# Designing a minibinder for a Cytophagales NUDIX protein

The target is a NUDIX domain-containing protein from Cytophagales.

Target sequence: METPAQNVTAVYGNKVRVRACGICIKEDKVLLINHALYGSEFWSPPGGGLEFGESVTECLKREFKEETGLIIEVGGMLFMHEFIRPPLHAIELFFNVLSWQGGLEIGRDPEFSGSEQIIKEVRFLSFKEINALPDQSVHAIFRKVSAPEDLFRLSGVV

Starting binder: MDEKEELKAIYRDFPGITPEEKEKVMEQVDEFIELLERAEEKNDPEGERAVRKLLSRLLYVVAEISDNNERRRRR

Co-folded model of the target and the binder:
Amino acid sequence: METPAQNVTAVYGNKVRVRACGICIKEDKVLLINHALYGSEFWSPPGGGLEFGESVTECLKREFKEETGLIIEVGGMLFMHEFIRPPLHAIELFFNVLSWQGGLEIGRDPEFSGSEQIIKEVRFLSFKEINALPDQSVHAIFRKVSAPEDLFRLSGVV
Amino acid sequence: MDEKEELKAIYRDFPGITPEEKEKVMEQVDEFIELLERAEEKNDPEGERAVRKLLSRLLYVVAEISDNNERRRRR
């Protein structure tokens, strides 16, 4: 029987997590989610952690639906990003999103009464907008590229 | 009891975030912990899973902010 401390550690610490993330381009803009914390913004591609028993493409479809409302067609893998900052250790796999259906919806819990949602908006951002963001306000991969086509030139571990 | 405090400590002690960022993170963590407790009291496993997922998402966001903060300092 696991203790409460072991249960938390089993979820977050001392494990390598796999996350699936999607690169979704519309008219040279990238679909990003703003995870606003009070006084701060953090923009990243939709995605999330792989659950036991699902494929990476099933994971990405699920996370896109949950976070953006979109039903997507997953394309090829583009690159991976390692994130090692204990207690987190994550491998993030980035896939091309070939197409989508539906309208953008902010992933939310409608039953929460306060401002407890961490996803504040879901938008397509141009690289002009992305490059104007402070470094700490956008996923690190966007500091390795300056235009939409550069995302498709990344390969391997970045 | 101990689980909730251990969970809070992971966020509270996360390295490399500013005091202002930490304050905001802990406000959100406290809200999510309260929601987790409510779901447990109702015997609502789907609600528990949903809240734990929100906590996991928050942790990854905090970690990305921390990593970006550290990279900026080393430039």

Every structure and every effect on binding described here is computed, not measured.

## Near the target's Phe112, Pro87 and Phe83

Do R52N and L54I together help or hurt predicted binding? Neither, so the starting design stays the baseline. Binder position 52 only grazes the target with either side chain. Ile54 keeps leucine's contact with the target's Phe112 and adds Ile118, so this greasy patch seems to accept either shape.

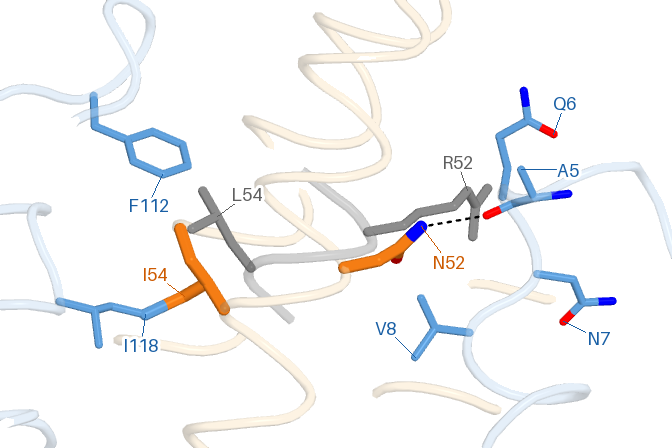
L54I and R52N near the target's Phe112, Ile118 and Val8, with old side chains gray, new ones orange and target residues blue. These views use one predicted model apiece and draw its polar contacts as dashes; the text goes by what most predictions agree on, which may be fewer bonds.

Does D13Q compromise binding? No, it strengthens predicted binding and becomes the baseline. Asp13, in the binder's first helix, has no lasting partner, whereas Gln13 rests against the target's Pro87. A longer, uncharged side chain probably suits that nonpolar ring better.

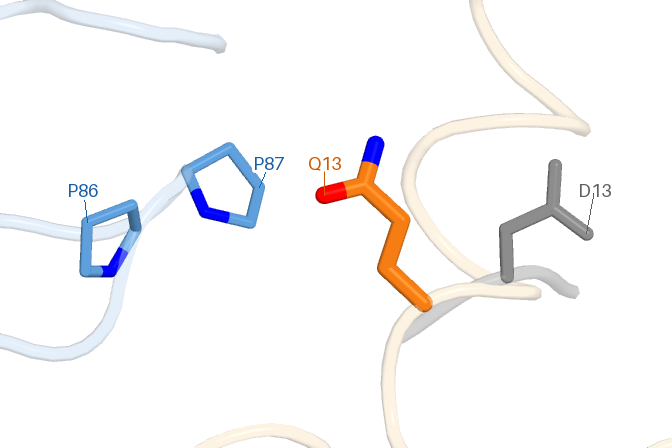
D13Q beside the target's Pro86 and Pro87.

Does a variant with E31D and E64D at least match the baseline? No, it is predicted to fall short. The binder's Glu31 only brushes the target's Glu116, while Glu64 lies against the target's Phe42 and Phe83, close to Glu92. Aspartate keeps the charge with less reach, but the variant cannot be placed reliably, so the cause is uncertain.

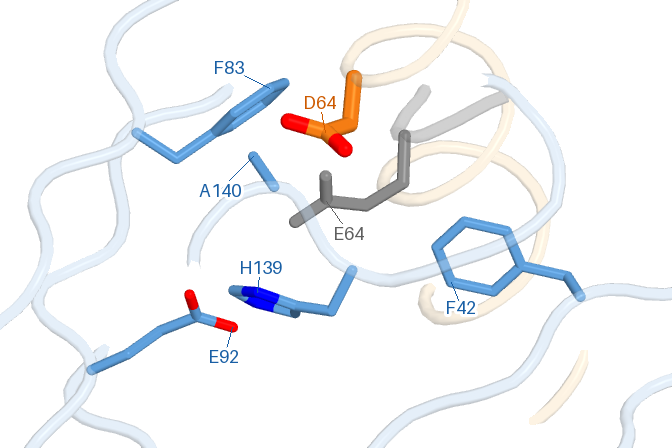
E64D among the target's Phe42, Phe83 and Glu92.

## Around the target's Tyr12

Do L55I and L59E weaken or strengthen binding? Neither; the prediction holds steady, and the baseline stays. The binder's Ile55 meets the target's Tyr12 as leucine does. Glu59 gives up Tyr12 but reaches the target's Leu88 and forms a salt bridge with Arg17, which may offset the loss.

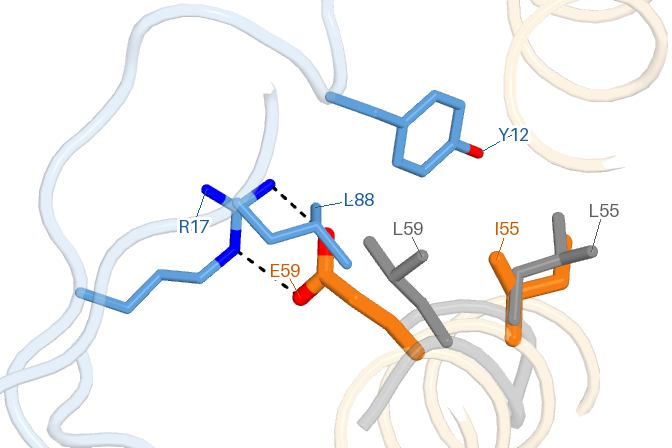
L59E and L55I with the target's Tyr12, Arg17 and Leu88.

Is S56T a gain, a loss or neutral? Neutral in the model, and it is not kept. The binder's Ser56 skims the target's Tyr12, and threonine skims Tyr12 and Arg17. Its extra methyl group apparently finds little to grip.

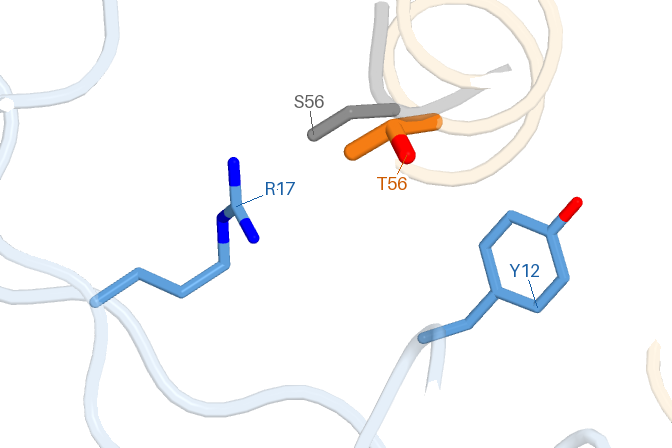
S56T near the target's Tyr12 and Arg17.

Does the binder hold more tightly with F14K and L55E? No, predicted binding is far weaker. In the baseline, the binder's Phe14 sits against the target's Pro87 and Leu55 against Tyr12. Putting charges at both nonpolar contacts is plausibly costly, but no dependable bound structure emerges to show which matters more.

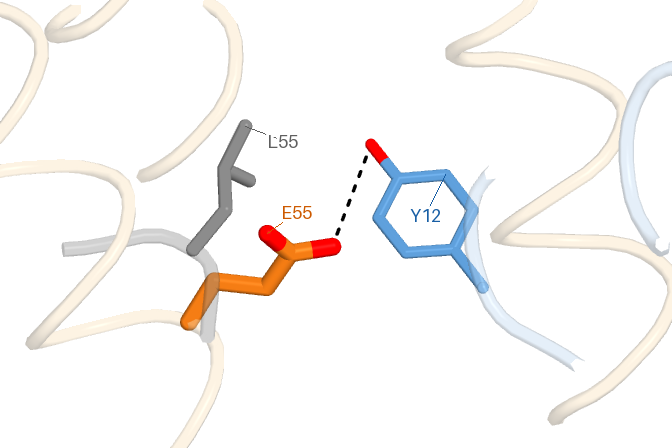
L55E beside the target's Tyr12.

## Across the target's strands

Do L7Y and E64Q help or hurt? They help predicted binding, and both join the baseline. The binder's Tyr7 settles against the target's Val8 and Tyr12, which leucine hardly reaches, and nearby binder Tyr11 gains a hydrogen bond to Tyr12. Gln64 keeps the contacts with the target's Phe42 and Phe83 without placing a negative charge near Glu92. This trial alone cannot divide the credit.

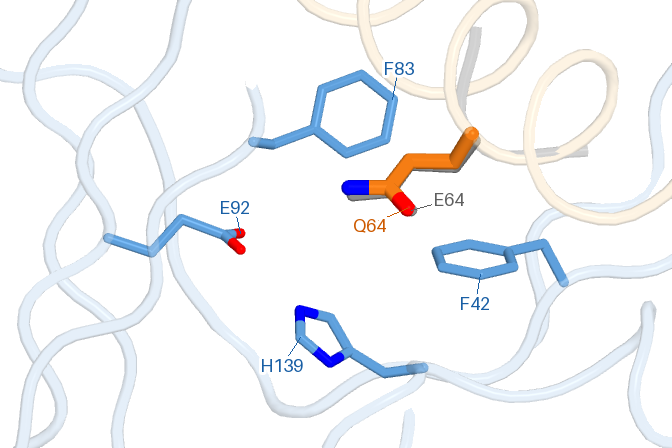
E64Q with the target's Phe42, Phe83 and Glu92.

Is binding compromised by F14L and D67N? No, it is predicted to stay intact, and the baseline is unchanged. The binder's Leu14 loses phenylalanine's contact with the target's Pro87. Asn67 still touches the target's Phe83 and replaces the salt bridge to Arg85 with a hydrogen bond. Neither the ring nor the charge appears essential.

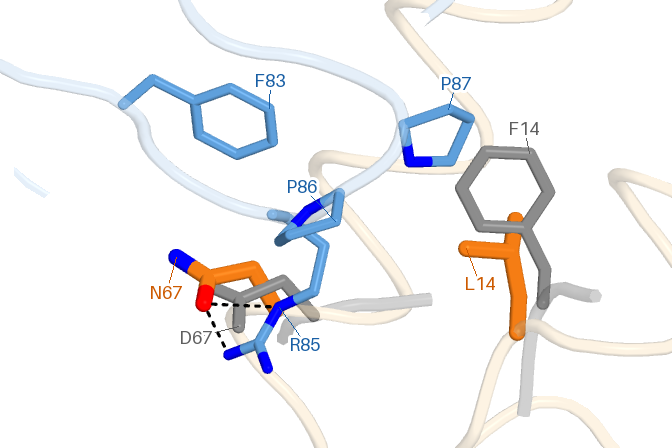
D67N and F14L near the target's Phe83, Arg85 and Pro87.

Does Q64E clear the bar set by the baseline? No, its predicted binding is weaker. The binder's Glu64 still touches the target's Phe42 and Phe83, but brings a negative charge back beside Glu92, and the binder's Tyr7 and Tyr11 lose contacts. This lone reversal shows that the model prefers glutamine here, probably because it avoids repulsion.

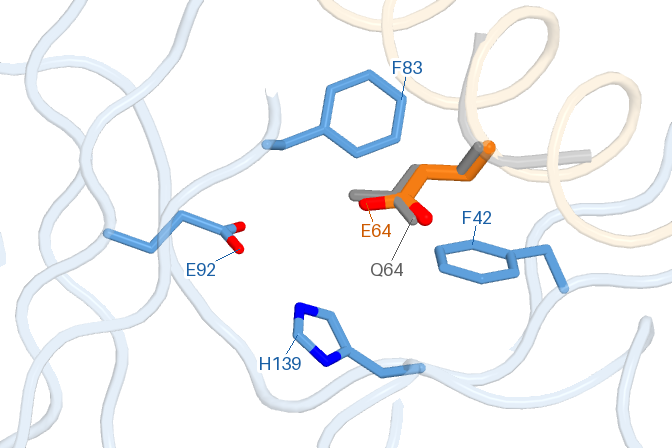
Q64E with the target's Phe42, Phe83 and Glu92.

Do Y60K and Q64E strengthen or weaken binding? They weaken it greatly in the prediction. The binder's Tyr60 lies against the target's Arg19 and Glu92 and hydrogen-bonds to both, whereas Lys60 has only a salt bridge to Glu92. Glu64 keeps its aromatic neighbors. The drop exceeds that of Q64E alone, suggesting that a charge pair is a poor replacement for tyrosine's ring and hydroxyl.

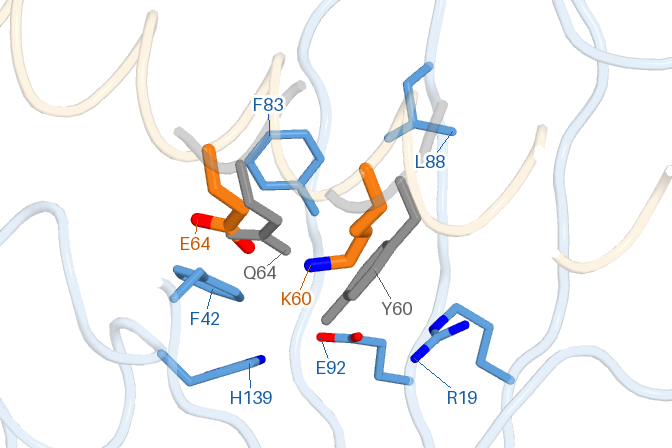
Y60K and Q64E among the target's Arg19, Phe42, Phe83 and Glu92.

## The target's polar helices

Do E31N and R72S count as a gain, a loss or neutral? They are computed to be neutral and are left behind. The binder's Asn31 removes a like charge near the target's Glu116 but finds no partner. Ser72 keeps only a trace of arginine's contact with the target's Gln136. Both positions may be peripheral, or their effects may cancel.

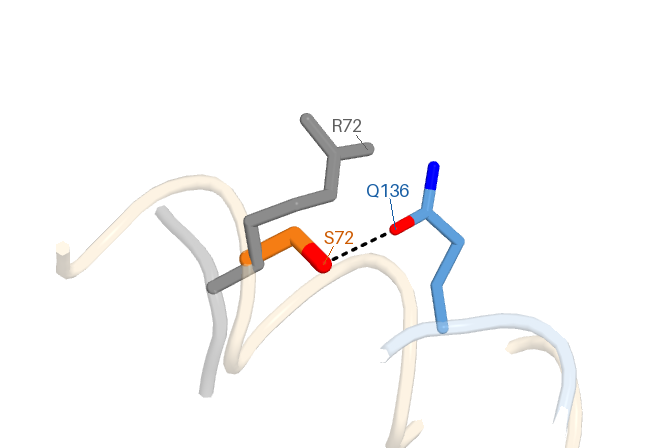
R72S beside the target's Gln136.

Is binding tighter with L55M and R57F? No, it is predicted to be weaker. The binder's Met55 loses leucine's contact and backbone hydrogen bond with the target's Tyr12. Phe57 cannot form arginine's salt bridges to the target's Glu63 and Glu67, and only grazes Glu67 and Ile118. An aromatic ring seems ill suited to this acidic patch, though either substitution could be responsible.

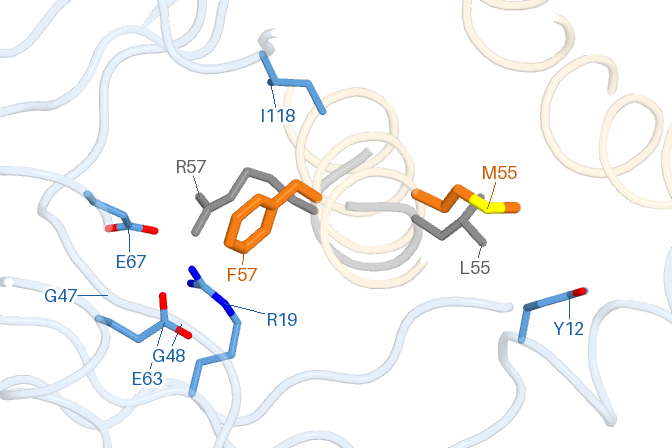
R57F and L55M with the target's Glu63, Glu67, Ile118 and Tyr12.

Does R75A help or hurt? Neither, according to the model, so arginine stays. Alanine gives up the salt bridge between the binder's last residue and the target's Asp135. An ion pair on a presumably exposed, mobile tail may be worth little.

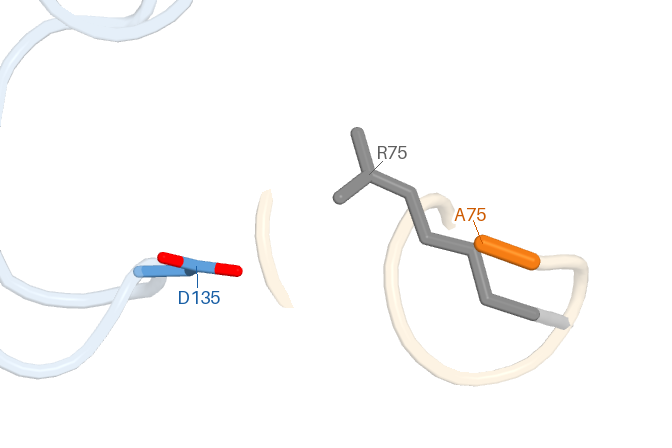
R75A near the target's Asp135.

## Along the binder's third helix and its neighbors

Do E6M and L59W compromise binding? Yes, predicted binding suffers severely. The binder's Met6 keeps the contact with the target's Val8 and adds Tyr12. Trp59 leaves Tyr12 and spreads across the target's Gly13, Arg17, Pro87 and Leu88, while the binder's Tyr7 and Tyr11 lose contacts. Since the variant with Glu59 is tolerated, bulk may be the trouble, although Met6 could contribute.

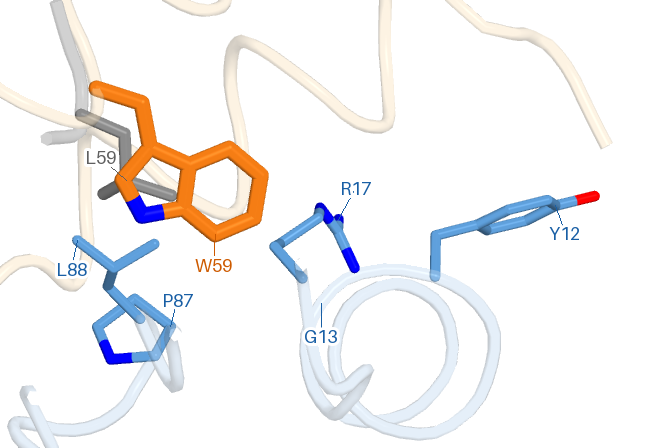
L59W among the target's Tyr12, Gly13, Arg17, Pro87 and Leu88.

Does the variant with L54K and I65D measure up to the baseline? No, it is predicted to fall far short. The binder's Lys54 still touches the target's Phe112 and adds Ile118. Asp65 leaves isoleucine's place against the target's Ser40 and Phe42 for Leu37 and a hydrogen bond to Tyr38. Both put charge against largely nonpolar surfaces, where shedding water is likely to be expensive.

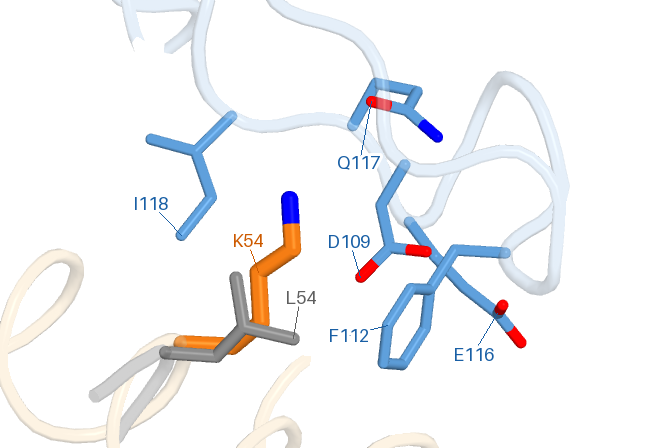
L54K near the target's Asp109, Phe112 and Ile118.

Do G47A and D67N weaken or strengthen binding? Neither; modelled binding is steady, and the baseline stands. The binder's Gly47 scarcely meets the target's Glu111, and alanine makes no lasting contact. Asn67 again keeps the target's Phe83 and hydrogen-bonds to Arg85, further suggesting that a neutral polar group suffices.

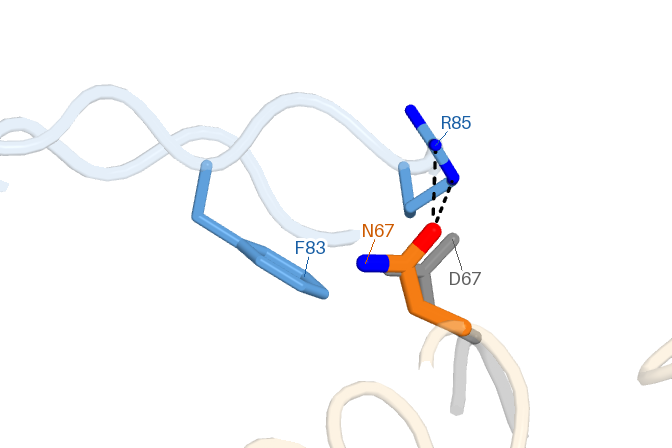
D67N with the target's Phe83 and Arg85.

Are Q28R and R71W a gain, a loss or neutral? A large predicted gain, and both enter the baseline. The binder's Gln28 only brushes the target's Leu37, whereas Arg28 hydrogen-bonds to Tyr38. Trp71 removes a positive charge near the target's Arg85 and lies against Asp135 and Arg143, while the binder's Asn68 gains a hydrogen bond to Arg143. An indole ring is a plausible partner for arginine, but neither substitution is tested alone.

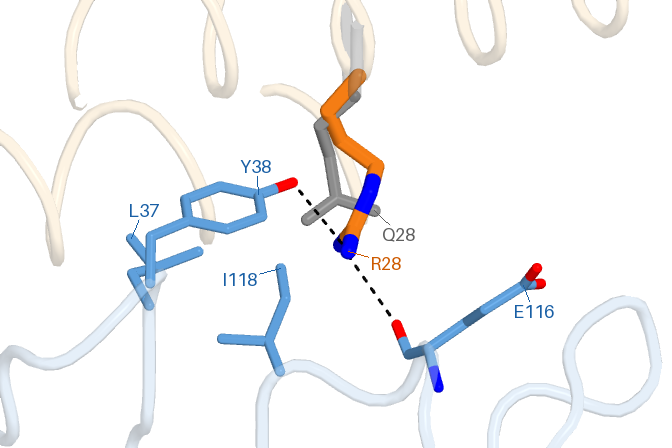
Q28R near the target's Leu37 and Tyr38.

## What the target wants

The best design carries L7Y, D13Q, Q28R, E64Q and R71W. It is predicted to bind far better than the starting design, with a confidently modelled interface.

Final binder: MDEKEEYKAIYRQFPGITPEEKEKVMERVDEFIELLERAEEKNDPEGERAVRKLLSRLLYVVAQISDNNEWRRRR

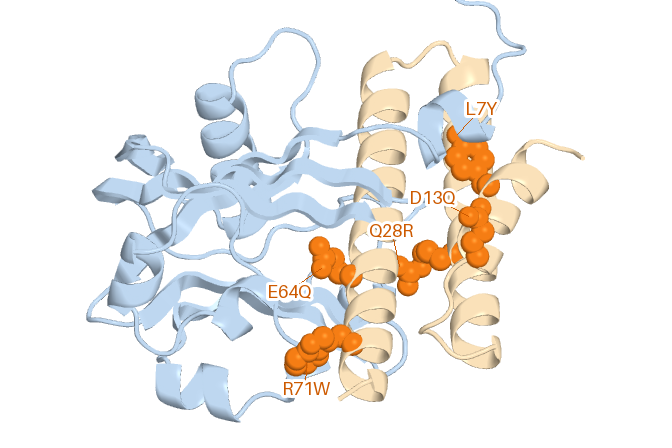
The final complex, with the target pale blue, the binder pale orange and the side chains that differ from the start as orange spheres.

The predictions favor an interface built on the binder's third helix. It places Arg57 at the target's Glu63 and Glu67, Tyr60 at Arg19 and Glu92, and neutral Gln64 at Phe42 and Phe83. Moderately sized hydrophobic residues suit binder positions 54, 55 and 65, which face the target's Phe112, Tyr12 and Phe42 respectively. Binder position 59 appears to accept leucine or glutamate, and position 67 aspartate or asparagine.

Around that core, the predictions favor binder Gln13 against the target's Pro87. They also favor Tyr7 against the target's Val8 and Tyr12, Arg28 at Tyr38 and Trp71 at Arg143, though these are each introduced alongside another substitution. Binder positions 31, 47, 52, 56, 72 and 75 tolerate at least one alternative.

The clearest thing to avoid is an acid at binder position 64. Paired substitutions also argue against charges at 54, 55 and 65, tryptophan at 59, and giving up Arg57 or Tyr60.